Editing a minibinder against a mycobacterial sulfur carrier protein

The target is a sulfur carrier protein from an unclassified Mycobacterium, possibly one domain of it: MSDTVGHDGPNGAGDDGPAVITVNGRRMWVGDNVTVALLLESLGCPARGVAVALNRAVLPRSAWQTKLSDGARLEVLTAVQDG

The starting design is an 89-residue helical minibinder: NKKNLTKKELKELKKLIKEAYKLIKKARKILKKLYKEAKSKEEKRKVRRYRLKVELLLVILEEAAEEMSEEMAENVIKQLKRIIKIIEN

The predicted pose of the binder on its target:
């Protein structure tokens, strides 16, 4: 004698979806395992005169290999253009 | 090329760097006061973003000093003056 109460639906899988981050107050999608350095390169930032804050803390250039998590907040400032 | 700065150019660069540090100190003081006086979440958030901008400009100023870049230092000063004009008004 068996009960037919309750069916488990399939569970969602993995964390392979893209992350949503904020850059200078604007949302954008980034792929898995994107670092700050890779993001800056994709945005066309110059090689010099760039400073970054991650989650309200200054991120030194030596830490730009930090991986971006979903919900990360970036502020990016350059000295070659106002902005 | 950058190592060929004249004595006059090097003194001007040092003057720019010192001016920029003075502007940073001024901006920090104003923004600290504005944060304490802010009456809404929106005001506090706006002040926090300006405080963060000032700290980012300090990072770039230090790069300008290390690379002896007058152009970078002048841009930092310009942005600091704009921020100060906004936050004083």
């Amino acid at each position: 004698m068996s009960d037919t109460v309750g069916h488990d639906g399939p569970n969602g899988a993995g964390d392979d979806g893209p992350a949503v981050i904020t850059v200078n107050g604007r949302r954008m999608w980034v792929g898995d395992n994107v670092t700050v350095a890779l993001l800056l390169e994709s945005l066309g930032c110059p090689a010099r005169g760039v400073a970054v804050a991650l989650n309200r803390a200054v991120l030194p250039r030596s830490a730009w290999q930090t991986k971006l998590s979903d919900g990360a907040r970036l502020e990016v400032l350059t000295a070659v253009q106002d902005g | 090329n950058k190592k060929n700065l004249t004595k006059k150019e090097l003194k001007e660069l040092k003057k720019l760097i010192k001016e920029a540090y003075k502007l940073i100190k001024k901006a920090r003081k104003i923004l600290k006061k504005l944060y304490k006086e802010a009456k809404s979440k929106e005001e506090k958030r706006k002040v926090r973003r300006y405080r963060l901008k000032v700290e980012l400009l300090l990072v770039i100023l230090e790069e300008a000093a290390e690379e002896m870049s007058e152009e970078m230092a002048e841009n930092v000063i310009k942005q600091l003056k704009r921020i100060i004009k906004i936050i004083e008004n």

The site on the target consists of strand residues V50 to A53, E75, L77 and T78, bordered by loop residues R48, G49, R56, V58, R61 and A79 to Q81. The binder meets it with helix 2 and part of helix 3. Both chains have an R48, so watch whose is meant. All structures and binding outcomes here come from a prediction model, and none is measured. Each candidate is built on the current lead, initially the starting design, and compared with it.

The first candidate carries R48E and V59E, and its predicted binding resembles that of the current lead. Binder R48 sits near the like-charged target R56, and glutamate removes that pairing but only grazes the arginine. Binder position 59 trades contact with target A51 for V58, while binder M72 picks up target V80. These shifts bring no net benefit, so neither edit is kept.

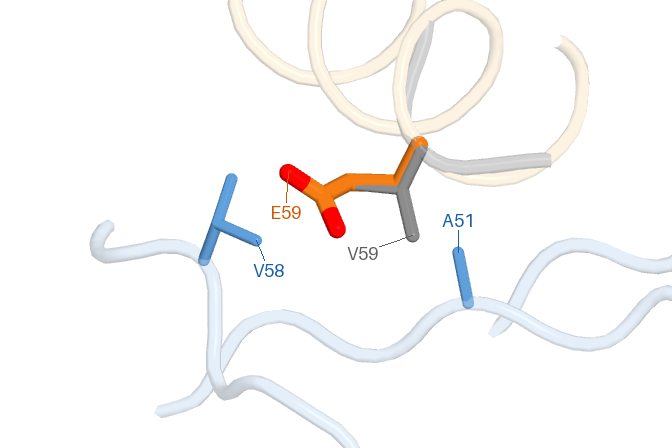
V59E beside target A51 and V58, with the old side chain gray, the new one orange and target residues blue. Dashes in these pictures mark polar contacts in a single prediction; only those that persist from model to model count as bonds in the text.

With R49F and L52F, both in helix 2, the predicted affinity falls sharply. In the lead, binder R49 forms a salt bridge with target E75, and L52 rests against target A53, R56 and E75. The model cannot place the edited binder with confidence, so there are no new contacts to read. The rings may be too bulky here, though neither can be blamed individually. Both are dropped.

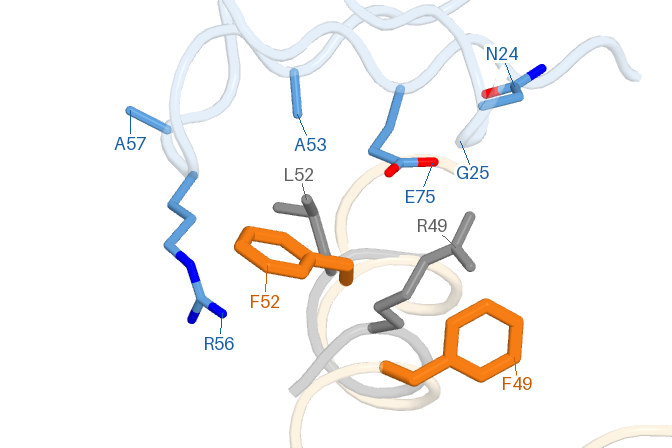
R49F and L52F with nearby target residues, including A53, R56 and E75.

Once R82M is introduced, the modelled interaction is about as strong as before. This helix 3 position makes no consistent contact with the target as either arginine or methionine, and the lead is unchanged.

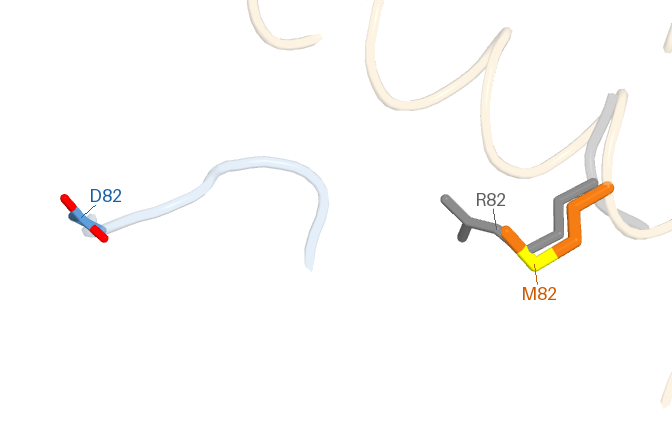
Binder edit R82M, shown with target D82.

For R82K, the model expects binding to hold. Lysine retains the positive charge but, like arginine, finds no lasting partner on the target. The edit is not kept.

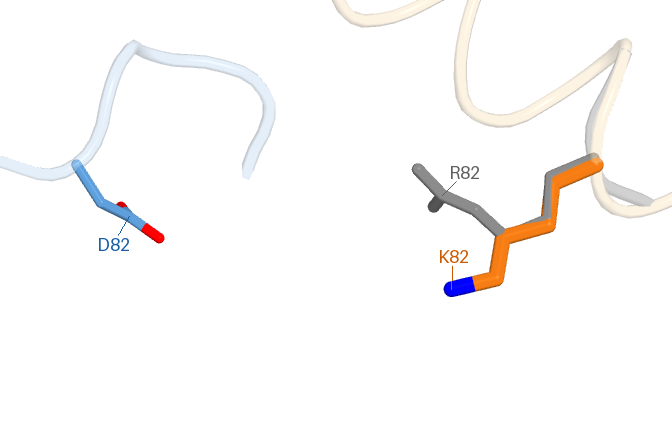
Binder edit R82K, shown with target D82.

R82N does essentially nothing to predicted binding and is also left behind. Asparagine makes no regular target contact either. Charged, hydrophobic and small polar side chains all fare alike, which suggests that binder position 82 lies outside the working interface.

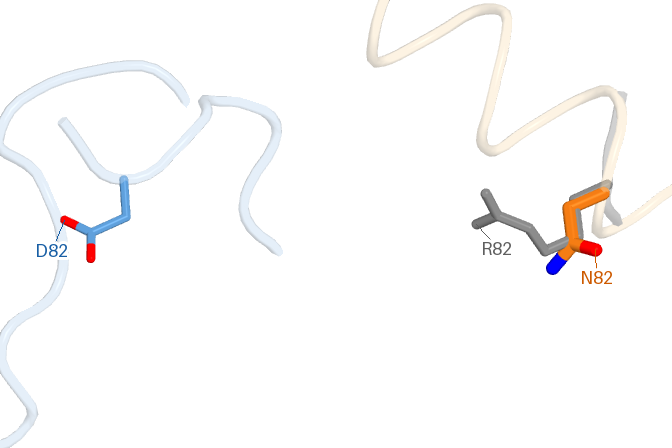
Binder edit R82N, shown with target D82.

Given I60L, the model expects much the same binding. Binder I60 lies at the center of the site, against target G49, V50, A51, L77, T78 and A79, and leucine covers the same residues. Nearby, binder L56 gains target V58, while binder E63 loses its packing against target R48. The patch seems to accept either shape of this hydrophobic side chain, and isoleucine stays.

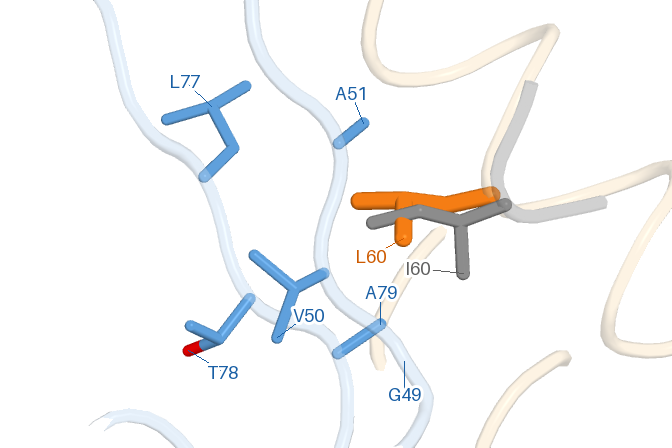
I60L among target G49, V50, A51, L77, T78 and A79.

Predicted binding by the E67D variant surpasses that of the current lead. Binder E67, in helix 2, both leans against target R48 and forms a salt bridge with it. Aspartate keeps the bridge without the packing. The contacts alone don't explain the gain, but a shorter, less flexible side chain may hold the charge in place at a lower cost. E67D is carried forward.

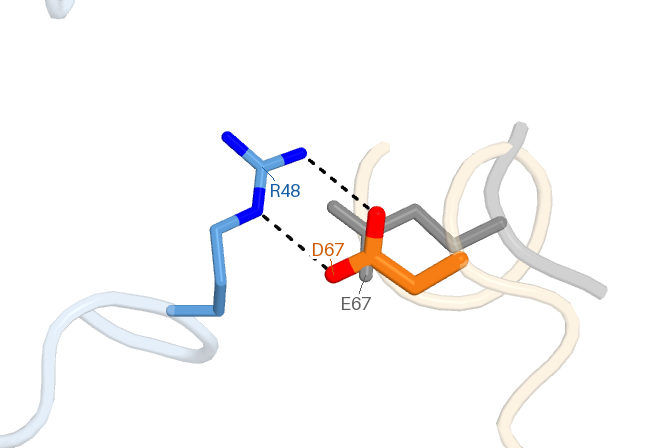
E67D beside target R48.

With I60V and E63M, the computed affinity drops steeply. Of the broad patch under binder I60, the smaller valine reaches only target G49. Binder E63 has salt bridges with target R48 and R61 and a hydrogen bond to the G49 backbone, whereas methionine merely rests against R48 and G49. Hydrophobic coverage and polar anchoring go together, so either loss could be responsible. Neither edit is kept.

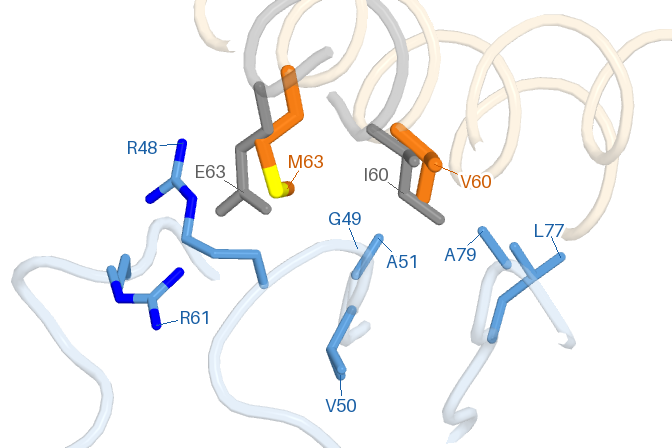
I60V and E63M with target R48, G49, V50, A51, R61, L77 and A79.

Once M72Y is introduced, the predicted interaction weakens. Binder M72, in helix 3, touches target R48 and G49, and tyrosine extends that to A79 and V80. Touching more of the target is no guarantee of a better fit, and a rigid ring may suit these loops less well than a flexible chain. Methionine stays.

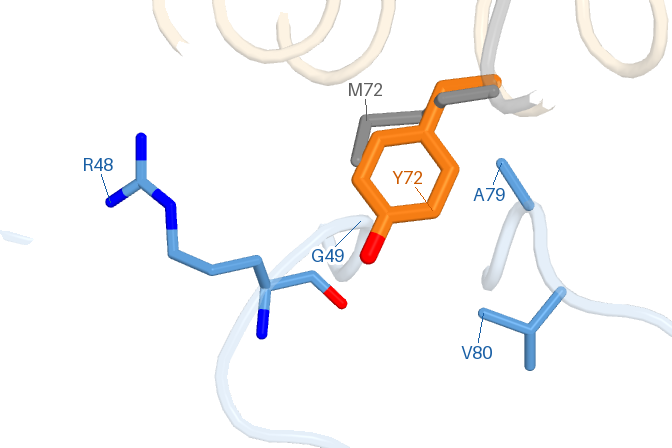
M72Y with target R48, G49, A79 and V80.

For R49A with E71G, the model expects binding to rise. Alanine gives up binder R49's packing and salt bridge with target E75. In helix 3, binder E71 has no regular partner, and glycine only brushes target Q81. Binder M72 also loses touch with target R48. These contacts don't account for the improvement, and neither edit can take the credit alone, but the bridge to E75 appears dispensable. Both edits join E67D in the current lead.

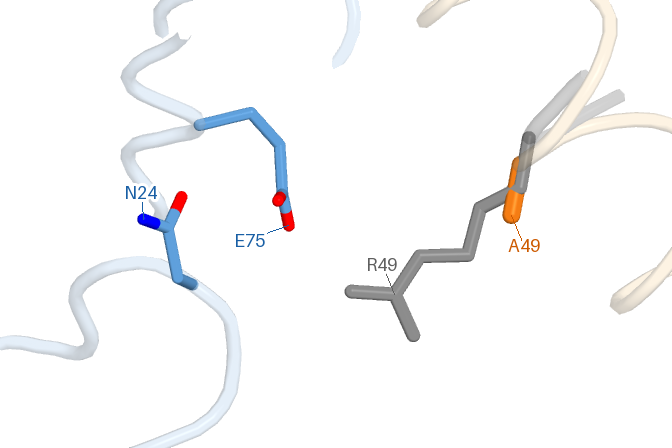
R49A with target N24 and E75.

What R45E with I60L does to predicted binding is next to nothing. Binder R45, in helix 2, has no stable target contact, while glutamate forms a salt bridge with target R56. Leucine again covers the same patch as isoleucine, and binder M72 gains target A79. The new bridge may be worth little because water competes for charges at the rim. The lead stands.

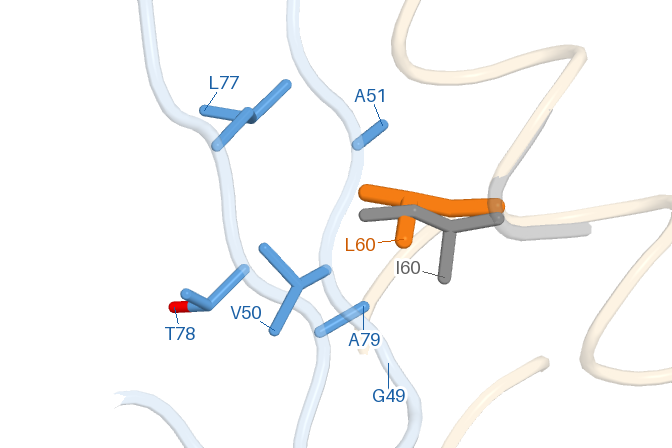
I60L against target G49, V50, A51, L77, T78 and A79.

Given E70I, the model expects binding to stay about level. Neither side chain at this helix 3 position engages the target, so the added hydrophobic surface has no partner there. Binder M72 regains target R48 with no evident benefit, and the edit is not kept.

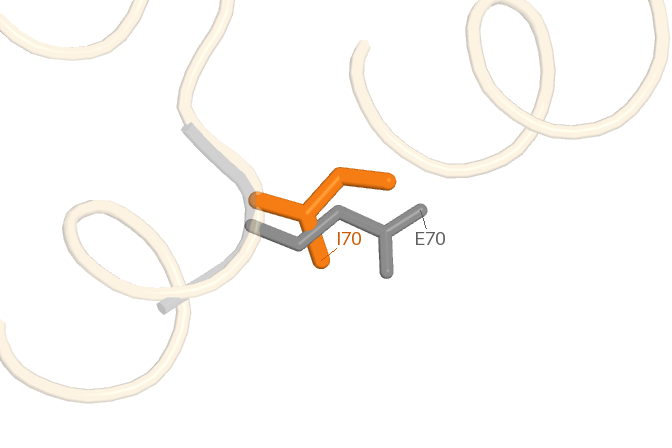
E70I, with no target residue close enough to be drawn.

Predicted binding by the variant with L52D and K53R trails that of the current lead. Aspartate exchanges binder L52's packing against target A53, R56 and E75 for a salt bridge with R56. Arginine at binder position 53 lies against target L77 just as lysine does, and binder R48 comes into contact with target R56. Losing the leucine's nonpolar cover is the likelier cause, though it is not tested alone. Both edits are dropped.

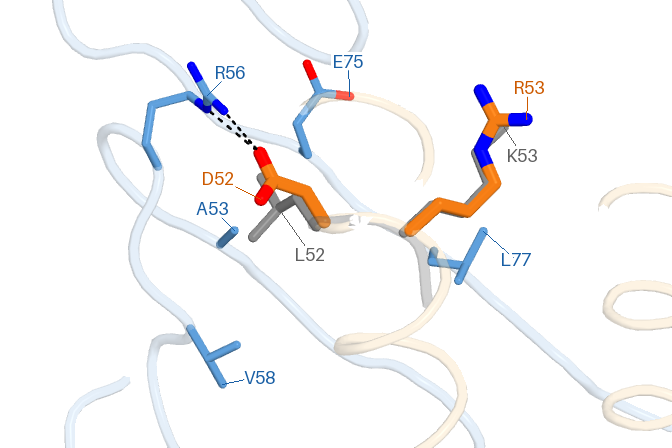
L52D and K53R with target A53, R56, V58, E75 and L77.

With L56M and E63K, the expected affinity falls a long way. Methionine keeps binder L56's contacts with target A51, V52, A53 and L77 and adds E75 and V76, while binder L52 gains target A57. Lysine, however, loses everything binder E63 does at target R48, G49 and R61, and binder E66 loses its salt bridge with target R48. Putting a positive charge beside these arginines is the probable problem, although L56M is not cleared. The lead is unchanged.

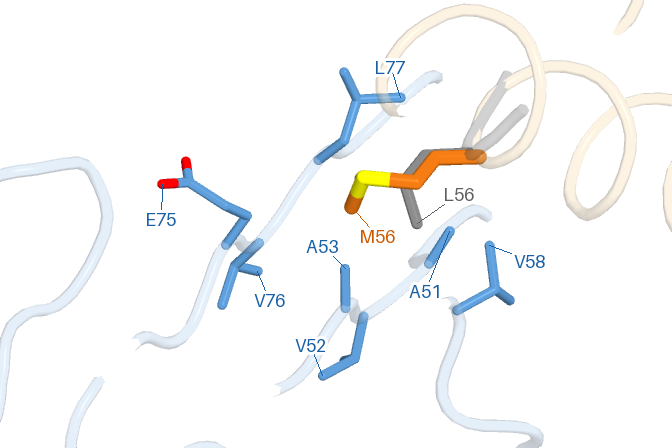
L56M with target A51, V52, A53, V58, E75, V76 and L77.

Once L57V and E63N are introduced, the modelled interaction weakens severely. In the lead, binder L57 touches target L77 and binder E63 engages the target's arginine loops. This candidate has no reliable predicted placement, so the explanation rests on chemistry. Valine is shorter than leucine and less suited to a helix, and neutral asparagine cannot form salt bridges. Neither edit is kept.

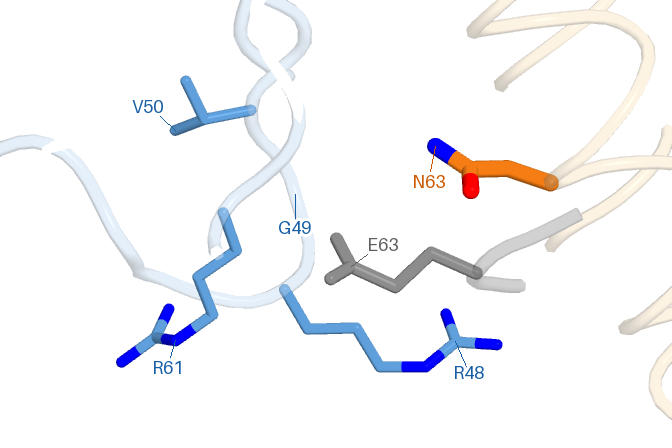
E63N with target R48, G49, V50 and R61.

For L10E with N75S, the model expects binding to hold roughly steady. Binder position 10, in helix 1, stays clear of the target either way. In helix 3, serine reproduces binder N75's contacts with target A79 and V80, including the hydrogen bond to the V80 backbone. Either small polar residue seems adequate, and the lead stands.

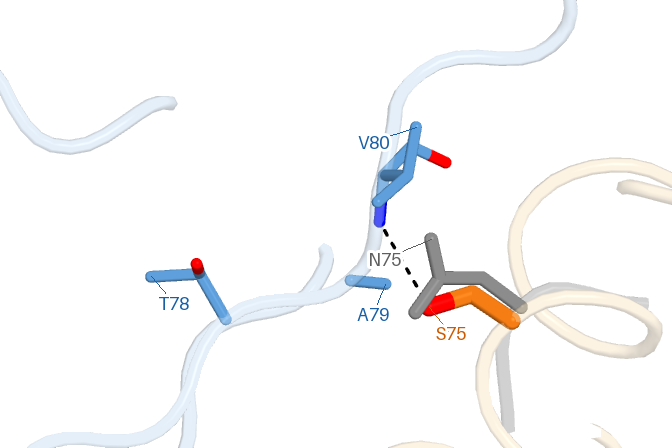
N75S with target T78, A79 and V80.

The best design overall carries R49A, E67D and E71G. It is predicted to bind better than the starting design, with a confidently modelled interface: NKKNLTKKELKELKKLIKEAYKLIKKARKILKKLYKEAKSKEEKRKVRAYRLKVELLLVILEEAAEDMSEGMAENVIKQLKRIIKIIEN

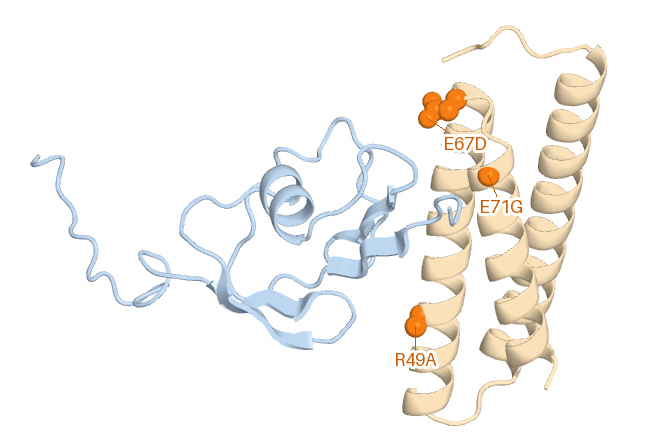
The whole final complex, with the target pale blue, the binder pale orange and the side chains that differ from the start as orange spheres.

For this target, the predictions favor a hydrophobic stripe along binder helix 2. L52, L56, L57, V59 and I60, helped by K53, cover the strand surface around target A51, A53 and L77. Isoleucine and leucine serve equally at position 60. Candidates with valine at 57 or 60, or with phenylalanine or aspartate at 52, fare worse, though each includes a second edit.

Beside that stripe, the predictions favor acidic side chains facing the target's arginines. Binder E63 bridges target R48 and R61 and bonds to the G49 backbone, while binder E66 and D67 also pair with target R48. Aspartate is preferred to glutamate at 67. Every candidate replacing E63 is predicted to bind far worse, always alongside another edit, so keeping it is the cautious choice.

In helix 3, the predictions favor methionine over tyrosine at 72 and accept asparagine or serine at 75, bonded to the target V80 backbone. Binder Q79 bonds to the target T78 backbone but is never varied. Alanine at binder position 49 and glycine at 71 are favored as a pair. The edits tried at binder positions 10, 70 and 82 offer no predicted gain, and neither do the candidates that add a salt bridge to target R56.